The target was a UPF0033 domain-containing protein from Rhodobacterales.

Target sequence: MDTDAYDPGIPPDLVIDTRGLLCPLPVLRARKALKALEPGAILEMSADDPAARIDVPHFCTEQGHVLLSLREDGADLVFRLRKGG

Starting minibinder sequence: SLKAAIEELEEEVEFVVELMIKLSKHLIRYIRKNRDPGSLALARYILGDHKGMSALIKVIIREVPFKKKVVARVKKGLEELKELMEELERALQ

The predicted pose of the binder on its target:
Amino acid sequence: MDTDAYDPGIPPDLVIDTRGLLCPLPVLRARKALKALEPGAILEMSADDPAARIDVPHFCTEQGHVLLSLREDGADLVFRLRKGG
Amino acid sequence: SLKAAIEELEEEVEFVVELMIKLSKHLIRYIRKNRDPGSLALARYILGDHKGMSALIKVIIREVPFKKKVVARVKKGLEELKELMEELERALQ
């Protein structure tokens, strides 16, 4: 598993909130946020669209980013991604 | 500037269309193998979202002065997406 060295206690380099956005807009927001980051940086993003469970991992695979974690906080989904490249 | 903003929107629209196409292909393969009610319900939900985004993109390319080449590529992508969404609907039955 690629997350063996990942420490969830490390703060993310950037946090975005995509709650209220429907598929595929959370991923578009994540893409824009990741453009501002250097490879290896960690983006945390929240979403409340159930589709994000499929969209976000698929986006990571297609764009060469690493999905580090997904946690549920009530209806919210909170992802941490590591920028590839 | 307005020109730069339009060019950024062009790039974003093209990305979104490509993402919806790739995800639709993935979903079709996925639900053919995974027929549990949860997987089917999530795919139907995504299909609805993609239909709404498709409609919005059609408005954007009509109302915003995108380059002609970009409009042509987006229209071609939306036609491919329409076919995939129809295929996904059939796979969900």

All structures and effects on binding described here were inferred from computational predictions rather than measured.

## Step 1: Position 45

When the binder's tyrosine 45 was mutated to histidine, the predicted verdict for binding was improvement. Tyr45 had rested against the target's Asp49 and Pro50. His45 kept both contacts, reached target Ala51 and formed a hydrogen bond to target Asp49, suggesting that the smaller ring placed a polar group better beside the carboxylate. This variant became the parent, the design on which further mutations were made.

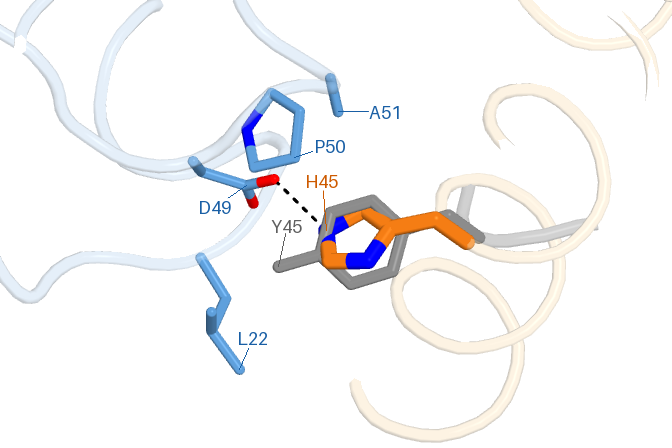
Tyrosine 45 (gray) to histidine (orange), with target Leu22, Asp49, Pro50 and Ala51 in blue. In every panel, a dashed line is a polar contact in that particular model; only those that persist from model to model count as bonds in the text.

## Step 2: Position 23

With leucine 23 mutated to histidine, binding was expected to stay level with the parent. His23 lay against target Asp55 and His58, as leucine had, and added a hydrogen bond to Asp55. Polar contacts elsewhere were both gained and lost, and the new bond may only have repaid the cost of removing water from histidine. Leu23 was retained.

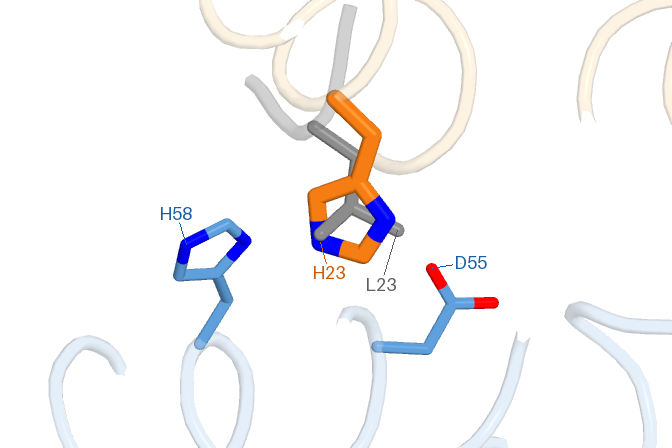
Leucine 23 to histidine, beside target Asp55 and His58.

## Step 3: Position 53

Comparing methionine 53 to tyrosine with the parent gave the predicted advantage to the parent. Met53 had touched target Pro24 and Leu25. Tyr53 also reached target Leu22 and Cys23 and hydrogen-bonded to the Leu22 backbone, while binder Asp49 lost its packing against Cys23. The added contacts did not explain the decline, although a rigid ring may have suited this loop less well than flexible methionine. The mutation was discarded.

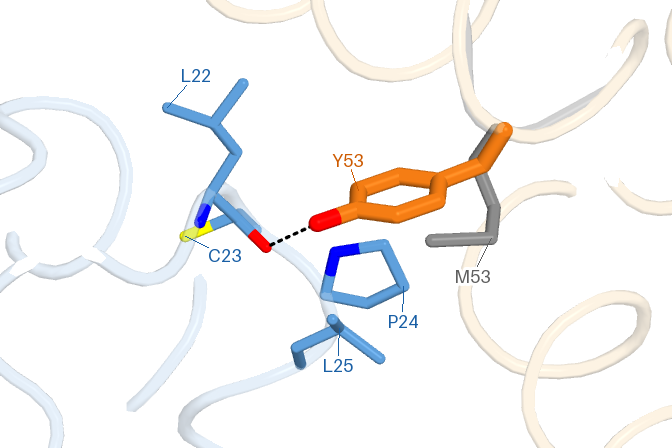
Methionine 53 to tyrosine, beside target Leu22, Cys23, Pro24 and Leu25.

## Step 4: Positions 11 and 12

For glutamate 11 to aspartate together with glutamate 12 to aspartate, the conclusion was that modelled binding improved. The shorter acids preserved the salt bridges to a basic patch on the target, Asp11 with Arg31 and Lys35, and Asp12 with Lys32. Residue 12 still touched target Leu28 but no longer packed against Lys32, and binder Leu23 lost contact with target Asp55. These changes offered no clear reason for the gain. Both mutations were carried forward.

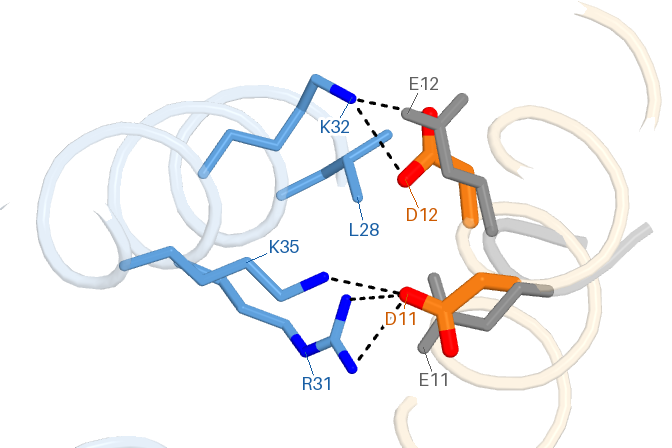
Glutamates 11 and 12 to aspartate, with target Leu28, Arg31, Lys32 and Lys35.

## Step 5: Position 19

For leucine 19 to histidine, the computed binding verdict was strongly favorable. Leu19 had touched only Val27 of the target. His19 kept that contact, extended to target Asp55 and Phe59, and hydrogen-bonded to Asp55, which binder Leu23 also touched again. Histidine probably suited this partly polar site because its ring could pack against nonpolar neighbors while pairing with a carboxylate. The variant became the parent.

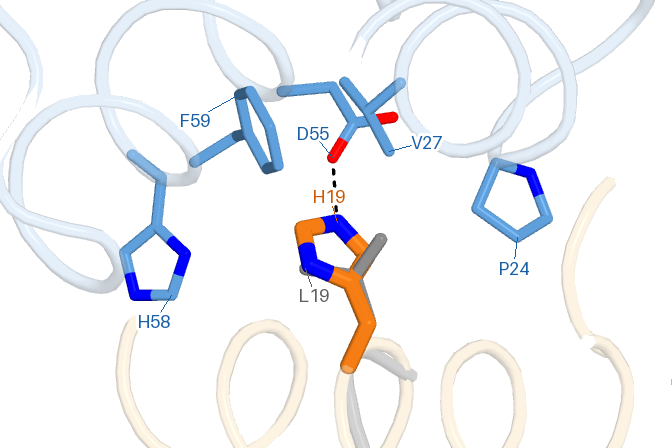
Leucine 19 to histidine, among target Pro24, Val27, Asp55, His58 and Phe59.

## Step 6: Positions 22 and 46

Lysine 22 to serine, combined with isoleucine 46 to threonine, was predicted to enhance affinity. Ser22 exchanged the lysine's salt bridge with target Glu62 for hydrogen bonds to target His58 and Glu62. Thr46 stayed against target Ala51 but gave up Ile54. Binder His26 now reached that isoleucine, and the backbone of binder Leu23 bonded to His58. Smaller side chains may have let the helices settle closer to the target, though neither mutation could be credited alone. Both were kept.

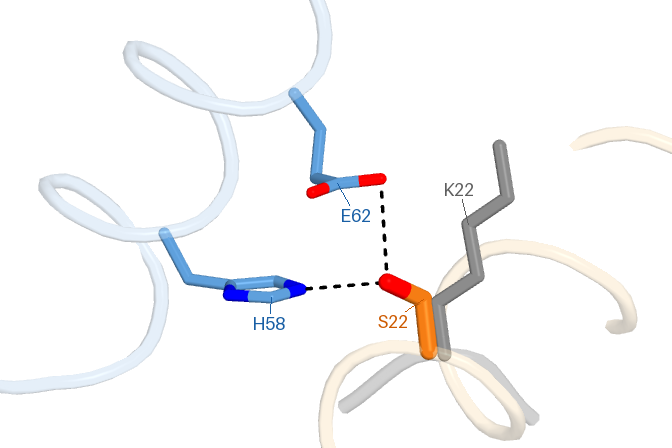
Lysine 22 to serine, beside target His58 and Glu62.

## Step 7: Positions 15 and 49

When phenylalanine 15 to arginine and aspartate 49 to threonine were introduced into the binder, the predicted verdict was impairment. Phe15 had nestled among target Val27, Leu28, Arg31 and Phe59, whereas Arg15 touched only the like-charged Arg31. Thr49 removed the binder's acid from beside target Asp49, touched target Leu22 and bonded to the backbone of target Cys23. Losing the aromatic packing seemed the likelier cause, but the effects were not separated. Neither mutation was kept.

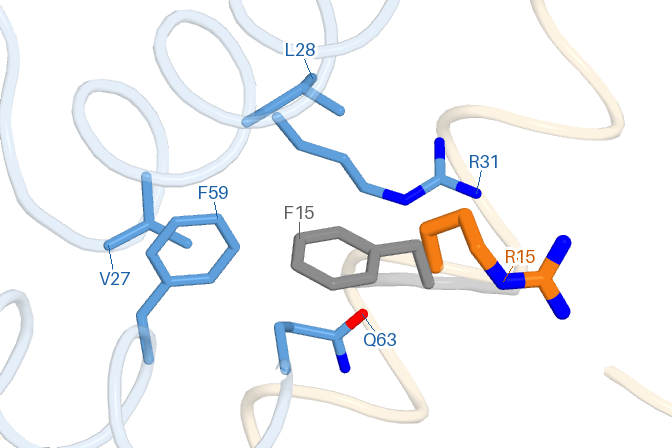
Phenylalanine 15 to arginine, among target Val27, Leu28, Arg31, Phe59 and Gln63.

## Step 8: Positions 23 and 45

Set against the parent, leucine 23 to valine with histidine 45 to methionine produced a tie in predicted binding. Val23 still touched target His58 but lost the backbone hydrogen bond to it and the contact with target Asp55. Met45 retained target Pro50 without the histidine's links to target Asp49 and Ala51. New contacts, from binder Leu42 to target Arg53 and binder Asp49 to target Cys23, may have compensated. The parent was unchanged.

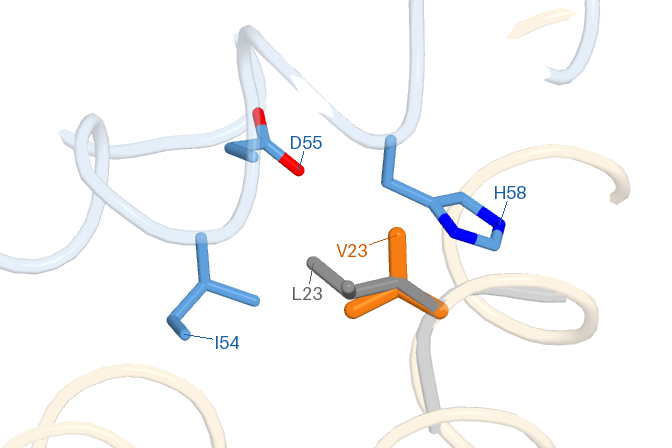
Leucine 23 to valine, beside target Ile54, Asp55 and His58.

## Step 9: Positions 11 and 26

The result for aspartate 11 to serine with histidine 26 to methionine was that computed binding held steady. Ser11 lost the salt bridges to target Arg31 and Lys35 and merely grazed the arginine. Met26 kept the histidine's contact with target His58 but not with Ile54. The lost interactions thus appeared to contribute little, and neither mutation was adopted.

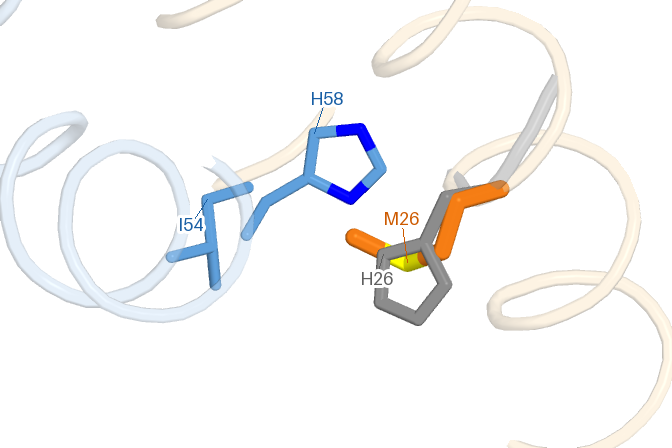
Histidine 26 to methionine, beside target Ile54 and His58.

## Step 10: Position 42

For leucine 42 to valine, the modelled binding verdict was neutral. Both side chains met target Ile54, so a smaller hydrophobic residue apparently sufficed, even though binder His45 lost contact with target Ala51. Leu42 remained in the parent.

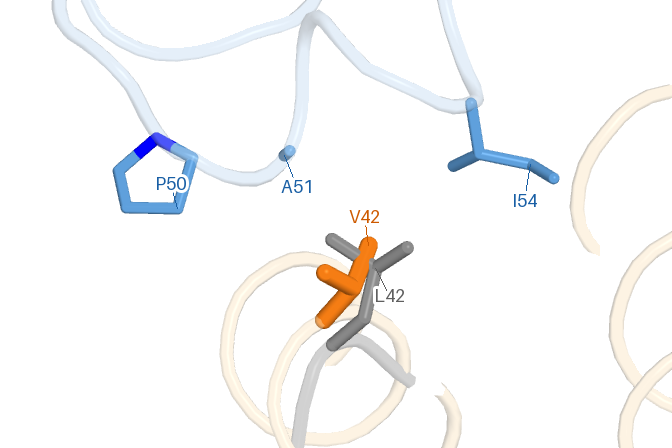
Leucine 42 to valine, near target Pro50, Ala51 and Ile54.

## Step 11: Positions 26 and 55

In the binder, histidine 26 to valine with alanine 55 to serine was predicted to be affinity-neutral. His26 had rested on target Ile54 and His58, while Val26 only brushed His58. Binder residue 55 made no lasting target contact in either form. Binder Thr46 gained contact with Ile54, and binder Ser22 lost its bond to target Glu62. Position 26 again seemed tolerant, and the parent was retained.

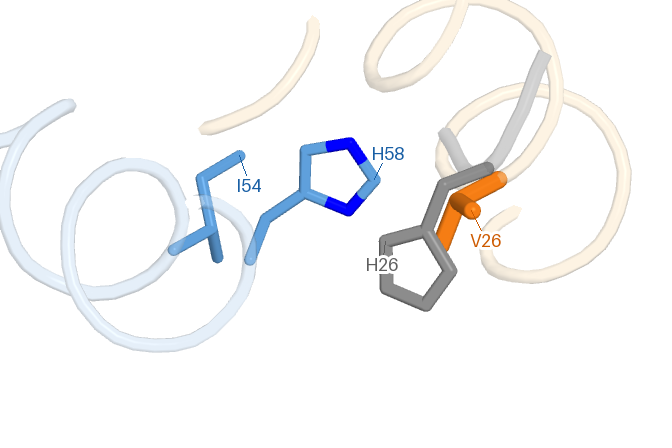
Histidine 26 to valine, beside target Ile54 and His58.

## Step 12: Positions 11 and 19

Aspartate 11 to tyrosine with histidine 19 to arginine was an affinity-reducing change in the modelled complex. Tyr11 gave up the aspartate's salt bridges and found no stable partner. Arg19 formed salt bridges with target Asp55 and Glu62 and spread across target Pro24, Val27, His58 and Phe59. However, binder Val16 lost target Leu28, and binder Leu23 lost its backbone bond to His58. Since step 9 had tolerated losing the bridges at position 11, the long arginine may have disturbed the fit, although tyrosine could not be excluded. Both were discarded.

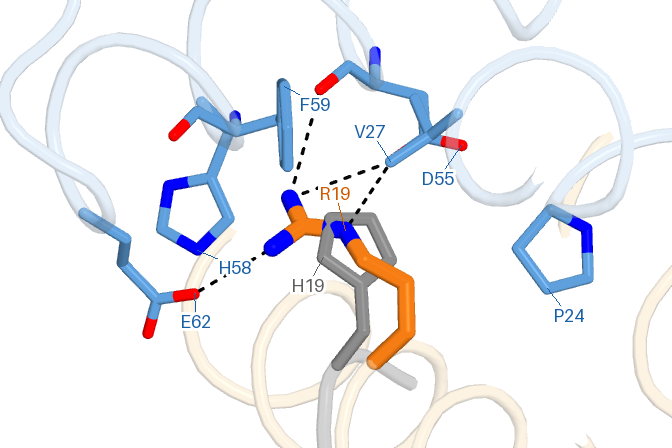
Histidine 19 to arginine, among target Pro24, Val27, Asp55, His58, Phe59 and Glu62.

## Step 13: Positions 15 and 23

When phenylalanine 15 to tyrosine and leucine 23 to histidine were introduced, predicted binding was impaired. Tyr15 kept target Leu28, Arg31 and Phe59 but lost Val27. His23 bonded to target Asp55 but lacked the leucine's backbone bond to target His58. His23 alone had been neutral in an earlier parent, which pointed tentatively to the tyrosine hydroxyl as a poor match for a largely nonpolar site. The parent stood.

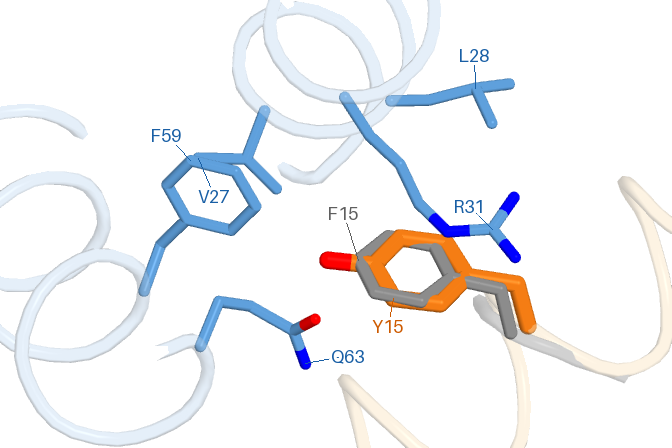
Phenylalanine 15 to tyrosine, among target Val27, Leu28, Arg31, Phe59 and Gln63.

## Step 14: Position 11

With aspartate 11 returned to glutamate, binding was expected to match that of the parent. Glu11 only skimmed target Lys35, where aspartate had bridged both it and Arg31. This again suggested that those bridges were dispensable, and hinted that the gain in step 4 owed more to position 12, although the parent had since changed. Asp11 was kept.

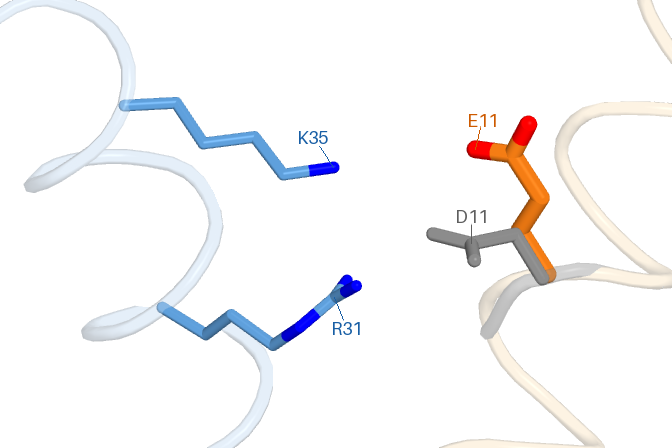
Aspartate 11 to glutamate, near target Arg31 and Lys35.

## Step 15: Positions 16 and 23

Weighing valine 16 to alanine plus leucine 23 to phenylalanine against the parent left the predicted advantage with the parent. Ala16 lost the valine's hold on target Pro24 and Leu28. Phe23 added target Ile54 to its contacts with Asp55 and His58 but lost the backbone hydrogen bond, while binder His26 and Leu27 both parted from Ile54. A gap at position 16, crowding at position 23, or both could have been responsible. Neither mutation was retained.

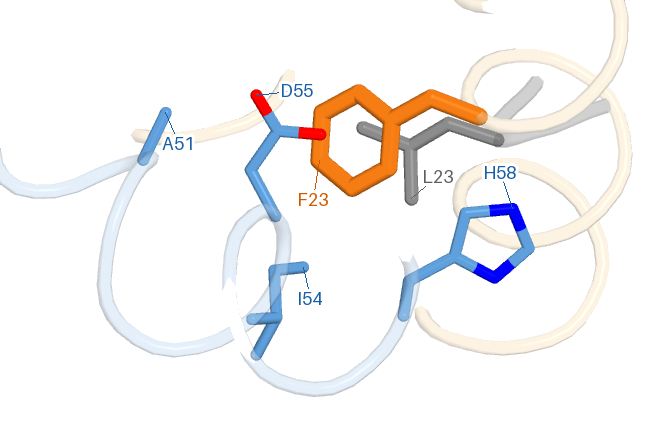
Leucine 23 to phenylalanine, near target Ala51, Ile54, Asp55 and His58.

## Step 16: Position 26

For histidine 26 to tyrosine, the conclusion was that predicted binding held steady. Either ring lay against target Ile54 and His58, and the larger one added no new interaction. The parent kept His26.

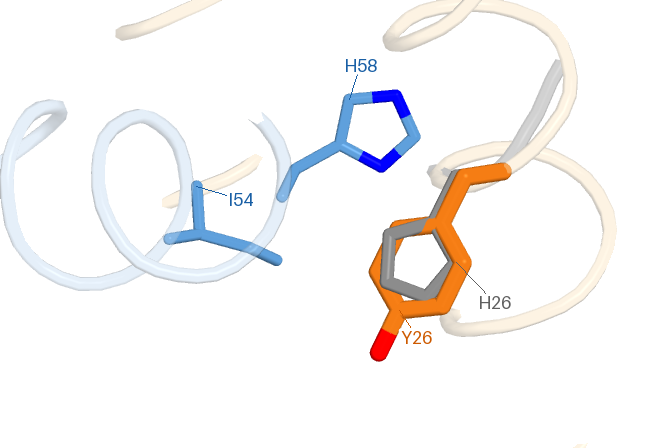
Histidine 26 to tyrosine, beside target Ile54 and His58.

## The resulting design and the target's preferences

The best design was the parent established in step 6, which carried Asp11, Asp12, His19, Ser22, His45 and Thr46 and was predicted to bind far better than the starting design.

Final sequence: SLKAAIEELEDDVEFVVEHMISLSKHLIRYIRKNRDPGSLALARHTLGDHKGMSALIKVIIREVPFKKKVVARVKKGLEELKELMEELERALQ

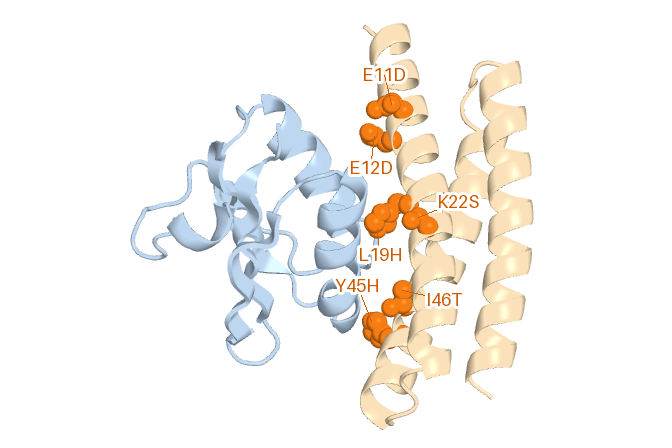
The final complex, with the target in pale blue, the binder in pale orange and side chains that differ from the start as orange spheres.

The predictions favored a first binder helix that combined nonpolar packing with compact hydrogen-bonding side chains. Binder Phe15, Val16 and Met20 together covered target Pro24, Val27, Leu28 and Phe59. Beside them, histidine at position 19, bonded to target Asp55, gave the largest predicted gain. On the second helix, histidine was preferred to tyrosine at position 45, facing target Asp49, and methionine to tyrosine at position 53, against target Pro24 and Leu25. Short acids at binder positions 11 and 12 were favored as a pair, as were small polar residues at 22 and 46.

Binder positions 11, 26 and 42 were more forgiving, and position 23 accepted histidine or, in a paired change, valine. The predictions argued against tyrosine at 53 and, on the evidence of paired mutations only, against arginine or tyrosine at 15, arginine at 19, and alanine at 16 with phenylalanine at 23. Larger side chains that reached more target residues did not reliably help. The predictions instead favored intact hydrophobic packing, with modestly sized polar groups placed against the target's carboxylates.